A tryptophan on a beta strand near the N-terminus is the most distinctive residue at this site on the target, the transcription antitermination factor NusG from Chitinophaga. The binder is a nanobody, and each round compares a mutant with the parent, meaning the best design so far. All structures and binding outcomes here are computational estimates, and none has been measured.

Target sequence: MSALITGWYVIYTRPRHEKKVAIQLSDANIAYFLPTTRTLRIWKDRKKYVDTPLFPSYVFIYLEDMETYYSVLTLDGVLYYVRAGKEVVKVNENVIHNICLVMKEVNDTDIEVSDDYFLPGKQVMIKDGVLCGLIGEVVEVKGEQKILIRVNMLRKNILITLSCEYLSAIAT

Starting nanobody: QVQLVESGGGLVQAEGSLRLSCLVSGDVIGFFAIGWYRQAPGKQREFVARIYEDGRINYADSVRGRFTISKDNSKKTLYLQMGSLQPEDTAVYYCRLYSVRSYWGQGTQVTVSS

This is the structural model for those sequences.
């Protein structure tokens, strides 16, 4: 890689090393984004909420130069950069924006991640409210309408349950 | 769009204190980290302190124990409380926000006299 384009990239980590990697990234002064949802776990007769990575084994990182790019590969628990073919994938800012908006404004119970295949649905944009500007596809899952947000570099989809009254077709 | 405006710099005597502010304006959708960097004359810009979205804080070794980073989300303001200031802390201090993109402020001068 003769020159690095400044921006967001994705690394793959060992299972359950996402937070350990994030700590090392912060210690190295590297900005990262590790989206999580709060999930309830039951141990014997105790209940505990834990923050679980939305995309297990994936961490988004912000890179500005090649020295940092190579230094990340030396961190404990980092396995590789996500690629499309031979090219390391630079994450489109619109993908980061959509994930951020969902994580900020959608209740964790209304968020689901799936690696199932979905046929193209009707593309919509939410025009009002706290999710204004979110772009996705309307799909039907088990008789329920959802907004699908594709995260193609991870082969994952975010499914969001929203009330139909908050949806409008794309209009401008 | 998103803008960062630092304030609170100035001239202070050694062992003195200053509090820097960074006002974040505009709609910030993704807040991953925000922090302070500084650049002394003739030197490269260096990390000072950072606070992450999850509340984790990191400091450069040279300022640990003397500086405190904090933020007030309701005022969209990042702070750096600087104590036990020394002449080597003299620099232009910059606010930096990591969001969907990275943003820099224009900087505020801190001068520490002996």

Residues are numbered sequentially along each chain, so nanobody positions may differ from standard antibody numbering.

## Round 1: Arg101 in CDR3

The first mutation is arginine 101 to leucine. The model cannot place the starting nanobody reliably on NusG, so the arginine has no known partner. The mutant is predicted to bind worse. It has no reliable placement either, leaving no contacts to explain the drop.

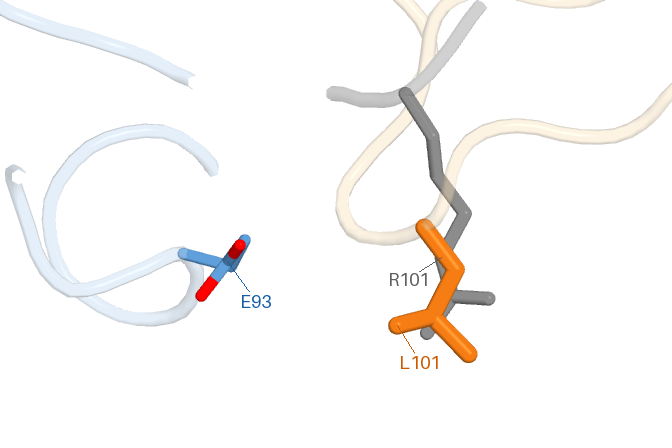
Arginine 101 to leucine is shown with target Glu93, with the old side chain in gray, the new one in orange and target residues in blue. The close-ups each come from a single predicted structure, whose polar contacts are dashed; the text goes by what most predictions agree on, which may be fewer bonds.

## Round 2: Arg101 in CDR3

Arginine 101 to asparagine swaps the same unplaced side chain for a short, neutral, polar one. This is predicted to impair binding, and the complex stays uncertain. Both replacements remove a positive charge, which may matter, though neither structure can show it.

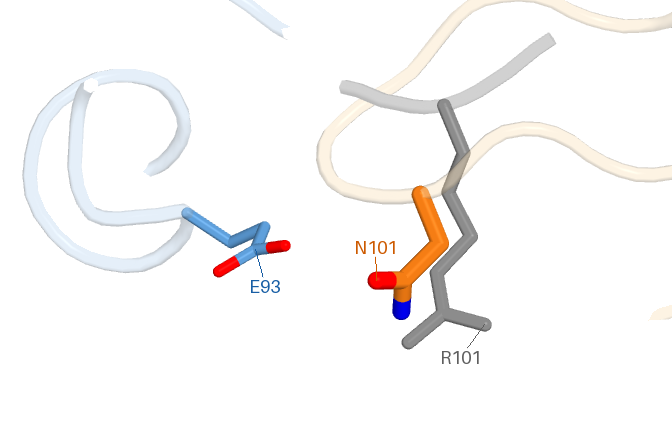
Arginine 101 to asparagine is shown with target Glu93.

## Round 3: Arg96 in CDR3

Arginine 96 to leucine makes the start of CDR3 more hydrophobic, at a position with no established target contacts. By the model, this version is less likely to bind. Its orientation on the target is unresolved, so the cause is unclear.

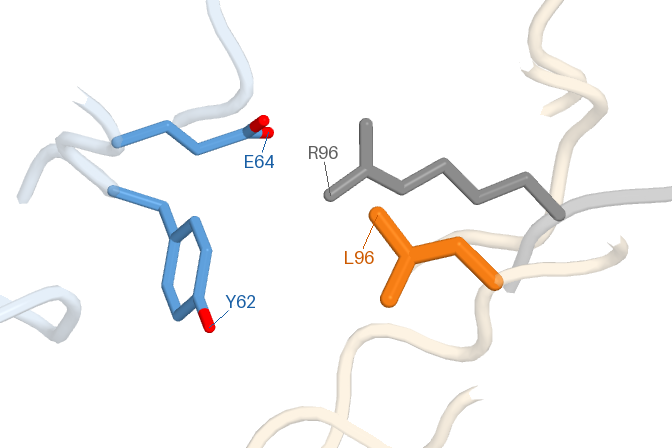
Arginine 96 to leucine is shown with target Tyr62 and Glu64.

## Round 4: Ser99 in CDR3

Serine 99 to arginine adds length and positive charge mid-loop, where the serine's partners are unknown. The mutant is predicted to bind worse. No dependable interface appears, so simply adding charge here does not settle the complex.

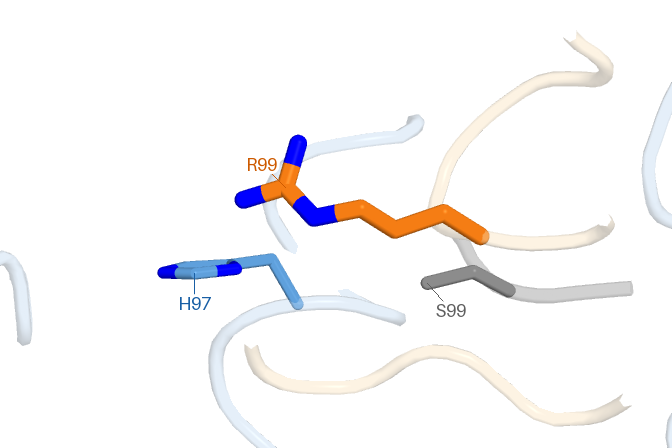
Serine 99 to arginine is shown with target His97.

## Round 5: Gly30 in CDR1

Glycine 30 to aspartate puts an acidic side chain on a residue with no assignable contacts. The mutation is predicted to impair binding, and docking remains uncertain. Glycine permits backbone angles that other residues resist, but lost flexibility is only a guess at the cause.

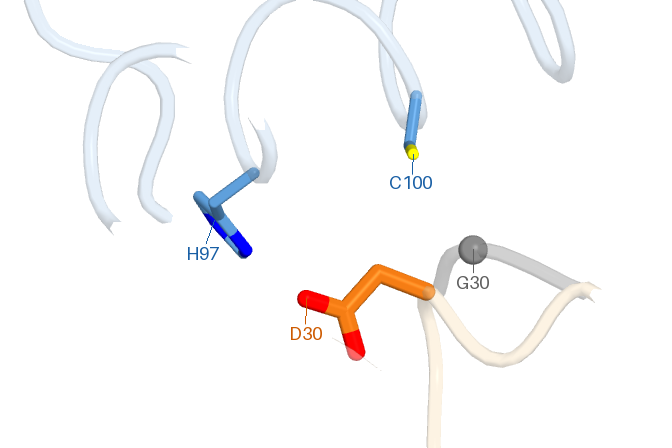
Glycine 30 to aspartate is shown with target His97 and Cys100.

## Round 6: Arg96 in CDR3

Arginine 96 to tyrosine tries an aromatic ring in place of the arginine, whose partners are still undefined. The model rates the mutant less likely to bind and cannot position it with confidence. Since leucine also falls short, the arginine's charge or reach may be useful.

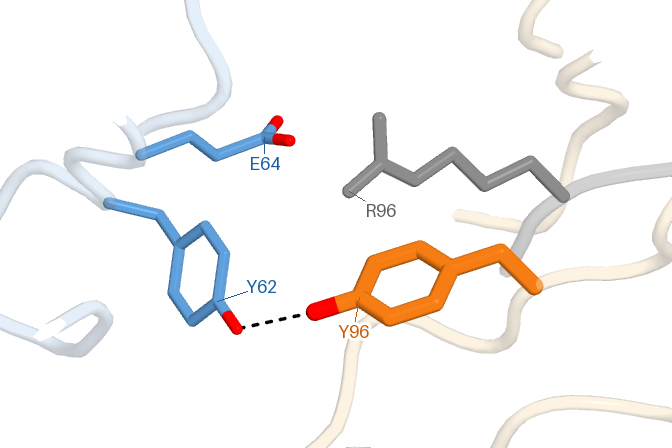
Arginine 96 to tyrosine is shown with target Tyr62 and Glu64.

## Round 7: Asn58 in CDR2

Asparagine 58 to tyrosine enlarges a small polar residue whose contacts cannot be read from the parent. This design is predicted to bind worse. It offers no trustworthy structure to explain why, and the starting sequence remains the parent.

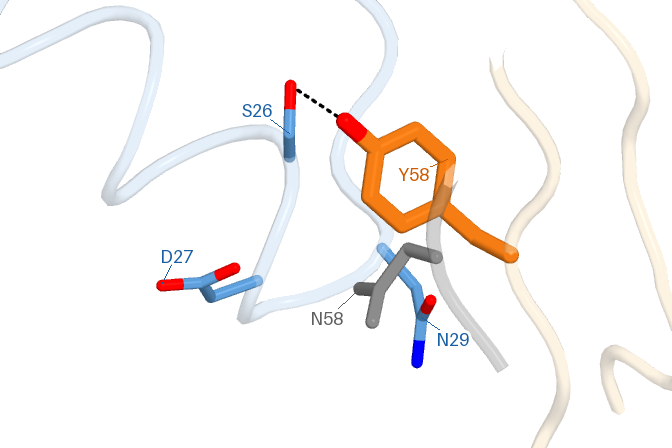
Asparagine 58 to tyrosine is shown with target Ser26, Asp27 and Asn29.

## Round 8: Tyr98 in CDR3

Tyrosine 98 to valine replaces a large ring, also without defined contacts, with a compact branched side chain. The mutation is predicted to improve binding greatly, and this design becomes the parent.

The nanobody now docks convincingly, with Val98 resting against target Trp8, Ala31 and Tyr62. That patch already holds bulky aromatic rings. A plausible reading is that tyrosine is too large to fit among them, while valine covers the hydrophobic surface and lets the rest of the loop approach.

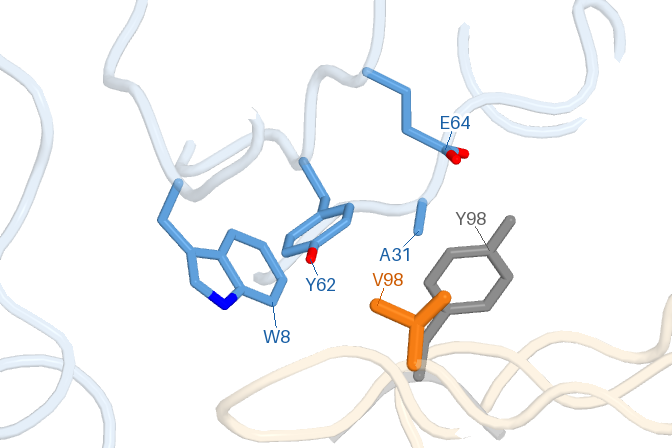
Tyrosine 98 to valine is shown with target Trp8, Ala31, Tyr62 and Glu64.

## Round 9: Ile29 in CDR1

Isoleucine 29 to arginine changes a residue that lies against target His97, Cys100 and Leu101, all on a helix. The mutant is predicted to bind much worse. The model no longer finds a dependable arrangement, probably because a long, charged side chain suits this largely nonpolar surface poorly.

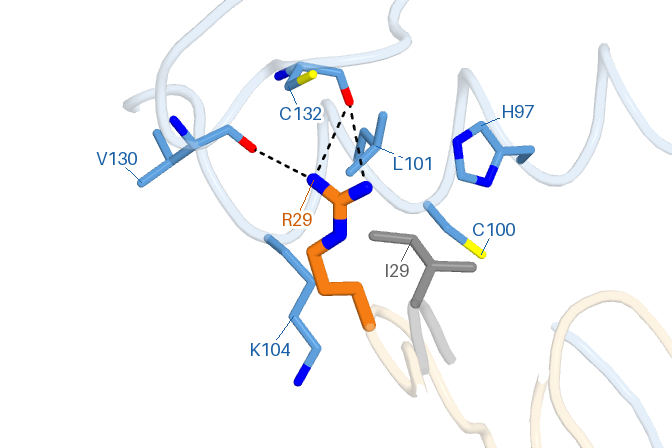
Isoleucine 29 to arginine is shown with target His97, Cys100, Leu101 and Lys104.

## Round 10: Val100 in CDR3

Next is valine 100 to arginine. The valine makes a backbone hydrogen bond to target Trp8, and its side chain touches target Glu93 and His97. By the model, the mutant is far less likely to bind.

The defined interface disappears. A nearby glutamate might seem to invite arginine, but a salt bridge needs suitable geometry, and the bulky charged tip may be hard to accommodate against the helix.

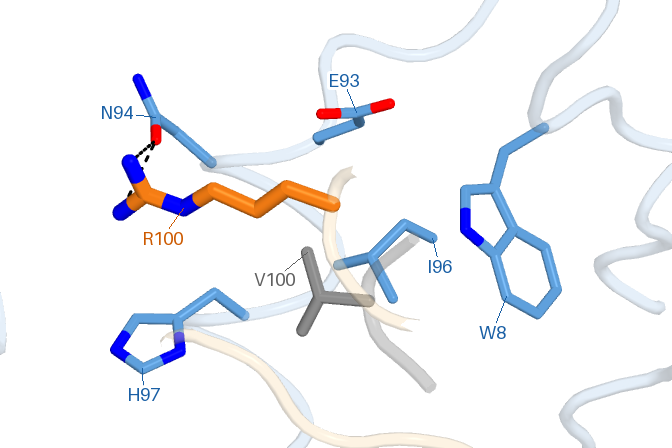
Valine 100 to arginine is shown with target Trp8, Glu93, Ile96 and His97.

## Round 11: Ala33 in CDR1

Alanine 33 to histidine enlarges a residue that only grazes target Ala31. This is predicted to impair binding severely, and the nanobody loses its settled position. Light contact does not guarantee spare room, and the ring may crowd the target or neighboring nanobody side chains.

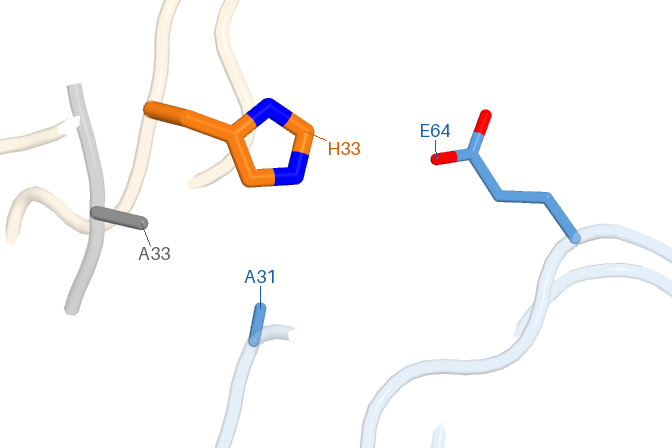
Alanine 33 to histidine is shown with target Ala31 and Glu64.

## Round 12: Tyr52 in CDR2

Tyrosine 52 to histidine alters a well-connected residue. The tyrosine hydrogen bonds to the backbone of target Ser26 and Ile30, and it lies against those residues as well as target Asn29 and Tyr32. The mutant is predicted to bind better and becomes the parent, with Val98 retained.

His52 keeps only the contact with target Ser26. Elsewhere, nanobody Phe31 gains contact with target Phe33, Cys100 and Met103. Nanobody Ile29 leaves target His97 and Leu101, and nanobody Arg50 loses its hydrogen bond to the backbone of target Asn29. The smaller ring may let the nanobody sit differently, but these mixed changes do not clearly explain the gain.

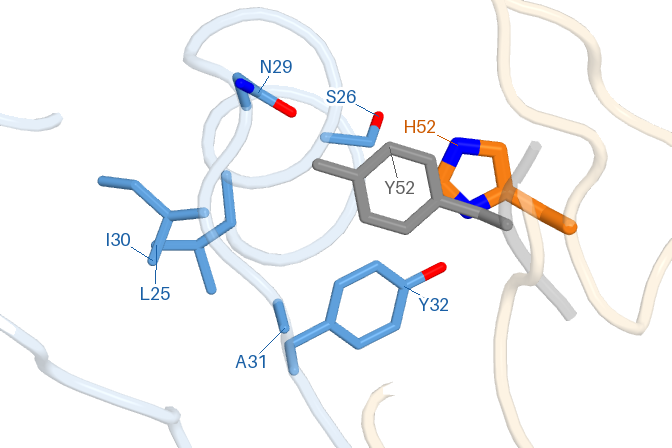
Tyrosine 52 to histidine is shown with target Ser26, Asn29, Ile30 and Tyr32.

## Round 13: Val100 in CDR3

Valine 100 to methionine lengthens the side chain without adding charge. In this parent, the valine bonds through the backbone to target Trp8 and touches target Ile96 and His97. Predicted binding is essentially unchanged, so valine stays.

Met100 keeps the backbone bond and the His97 contact, trading target Ile96 for Glu93. Nanobody Asp27 also forms a salt bridge with target Lys104, and nanobody Arg56 meets target Ile23, with no net benefit. Since methionine fits, arginine's trouble here probably lies in its charged tip more than in length alone.

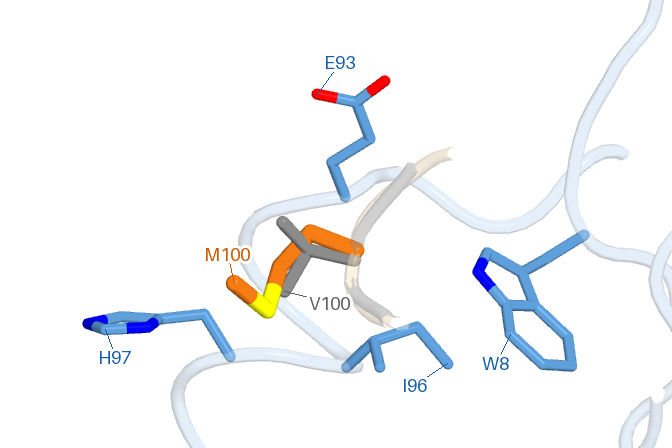
Valine 100 to methionine is shown with target Trp8, Glu93, Ile96 and His97.

## Round 14: Arg56 in CDR2

Arginine 56 to glutamate reverses the charge of a residue that hydrogen bonds to target Ser26 and Tyr32. The model makes this mutant far less likely to bind, and no reliable complex remains. Glutamate is shorter and cannot donate hydrogen bonds as arginine does. Its charge may also be unwelcome near target Asp27.

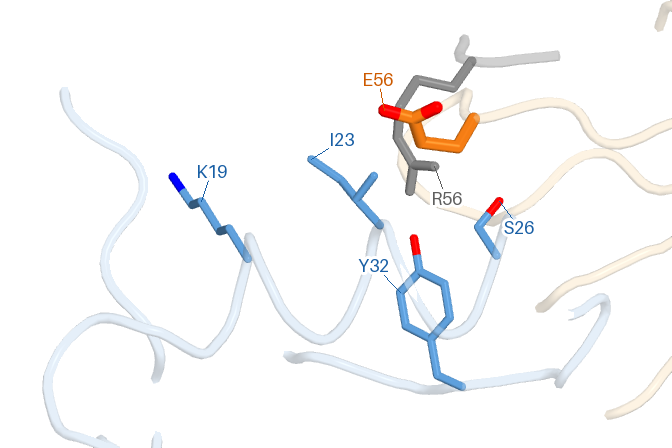
Arginine 56 to glutamate is shown with target Lys19, Ile23, Ser26 and Tyr32.

## Round 15: Arg101 in CDR3

Arginine 101 to aspartate changes a side chain that now lies along target Glu93 and forms a salt bridge with it. The swap is predicted to impair binding sharply, and the docking becomes uncertain.

The likely reason is that attraction gives way to repulsion between acids. The earlier leucine and asparagine results also fit a preference for positive charge, although their parent had no defined interface.

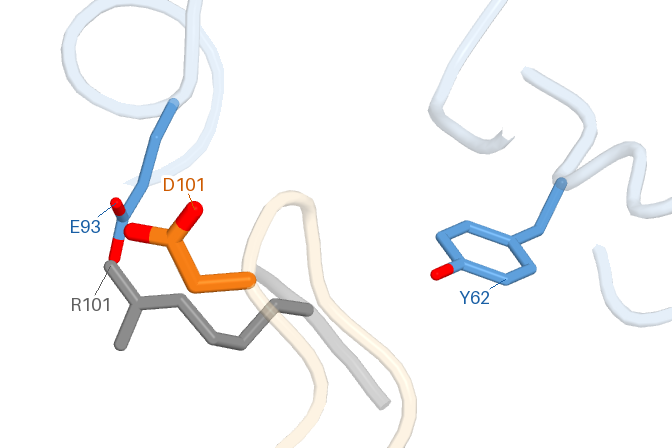
Arginine 101 to aspartate is shown with target Tyr62 and Glu93.

## Round 16: Ile34 in CDR1

Isoleucine 34 to methionine affects a residue with no consistent target contact. The mutation is predicted to improve binding, so it joins Val98 and His52 in the parent.

Met34 makes no consistent contact either. However, nanobody Ile29 returns to target His97 and Leu101, and nanobody Arg50 regains its bond to the backbone of target Asn29. Nanobody Phe31 gives up target Phe33, Cys100 and Met103. This position typically faces a nanobody's core, so the effect is probably indirect, through the way CDR1 is supported.

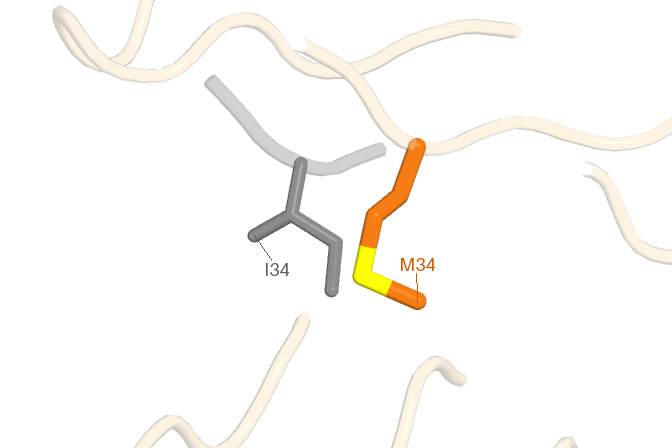
Isoleucine 34 to methionine is shown with no target residue close enough to be drawn.

## Round 17: Ala33 in CDR1

Alanine 33 to tryptophan puts the largest side chain where the alanine just brushes target Ala31. This design is predicted to bind much worse.

Trp33 does press against target Ala31, but the salt bridge from nanobody Arg50 to target Glu64 is lost. Nanobody His52 also leaves target Ile30, and nanobody Asp54 stops resting on target Tyr32. Together with the histidine result, this suggests that a ring here crowds the interface and displaces CDR2.

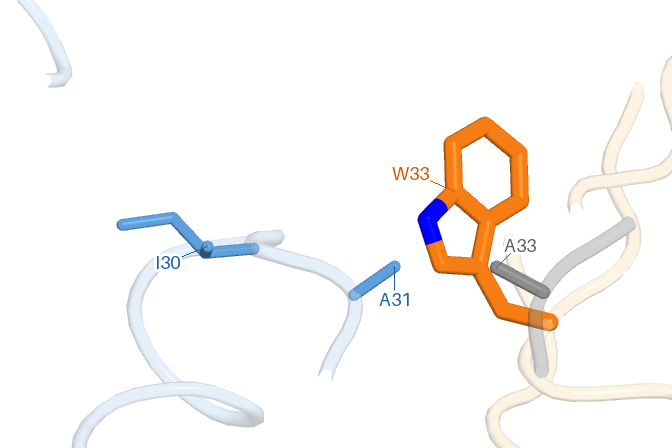
Alanine 33 to tryptophan is shown with target Ile30 and Ala31.

## The best design

The best design comes from round 16 and carries tyrosine 98 to valine, tyrosine 52 to histidine and isoleucine 34 to methionine. It is predicted to bind far better than the start, with a confidently modelled interface.

Final nanobody: QVQLVESGGGLVQAEGSLRLSCLVSGDVIGFFAMGWYRQAPGKQREFVARIHEDGRINYADSVRGRFTISKDNSKKTLYLQMGSLQPEDTAVYYCRLVSVRSYWGQGTQVTVSS

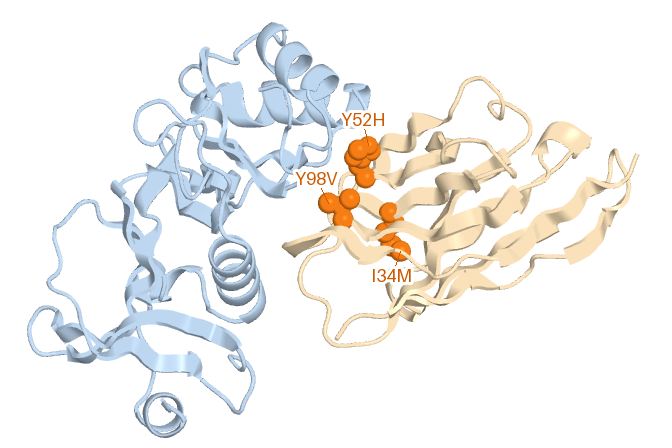
The whole final complex is shown with the target in pale blue, the nanobody in pale orange and the side chains that differ from the start as orange spheres.

## What this target wants

The predictions favor compact hydrophobic contact around target Trp8. Nanobody Val98 sits on target Ala31 and Tyr62, while Ser99 and Val100 make backbone hydrogen bonds to target Trp8, and Ser102 makes one to target Tyr62. Valine and methionine serve about equally at position 100. In CDR1, Ile29 covers target His97, Cys100 and Leu101, supported indirectly, it seems, by Met34. Nanobody Phe32, never varied, covers target Trp8, Phe33, Ile96 and Cys100.

Around that core, the model favors arginines facing the target's acids. Nanobody Arg101 pairs with target Glu93, Arg56 with target Asp27, and Arg50 and Arg96 with target Glu64. The stretch from target Ser26 to Tyr32 takes polar partners from CDR2: His52, preferred over tyrosine, along with Asp54 and Asn58.

The predictions argue against tyrosine at nanobody position 98, rings at 33, arginine at the hydrophobic positions 29 and 100, and acids at 56 and 101. More tentatively, since these were varied only before a clear interface emerged, they favor keeping Gly30, Asn58, Arg96 and Ser99.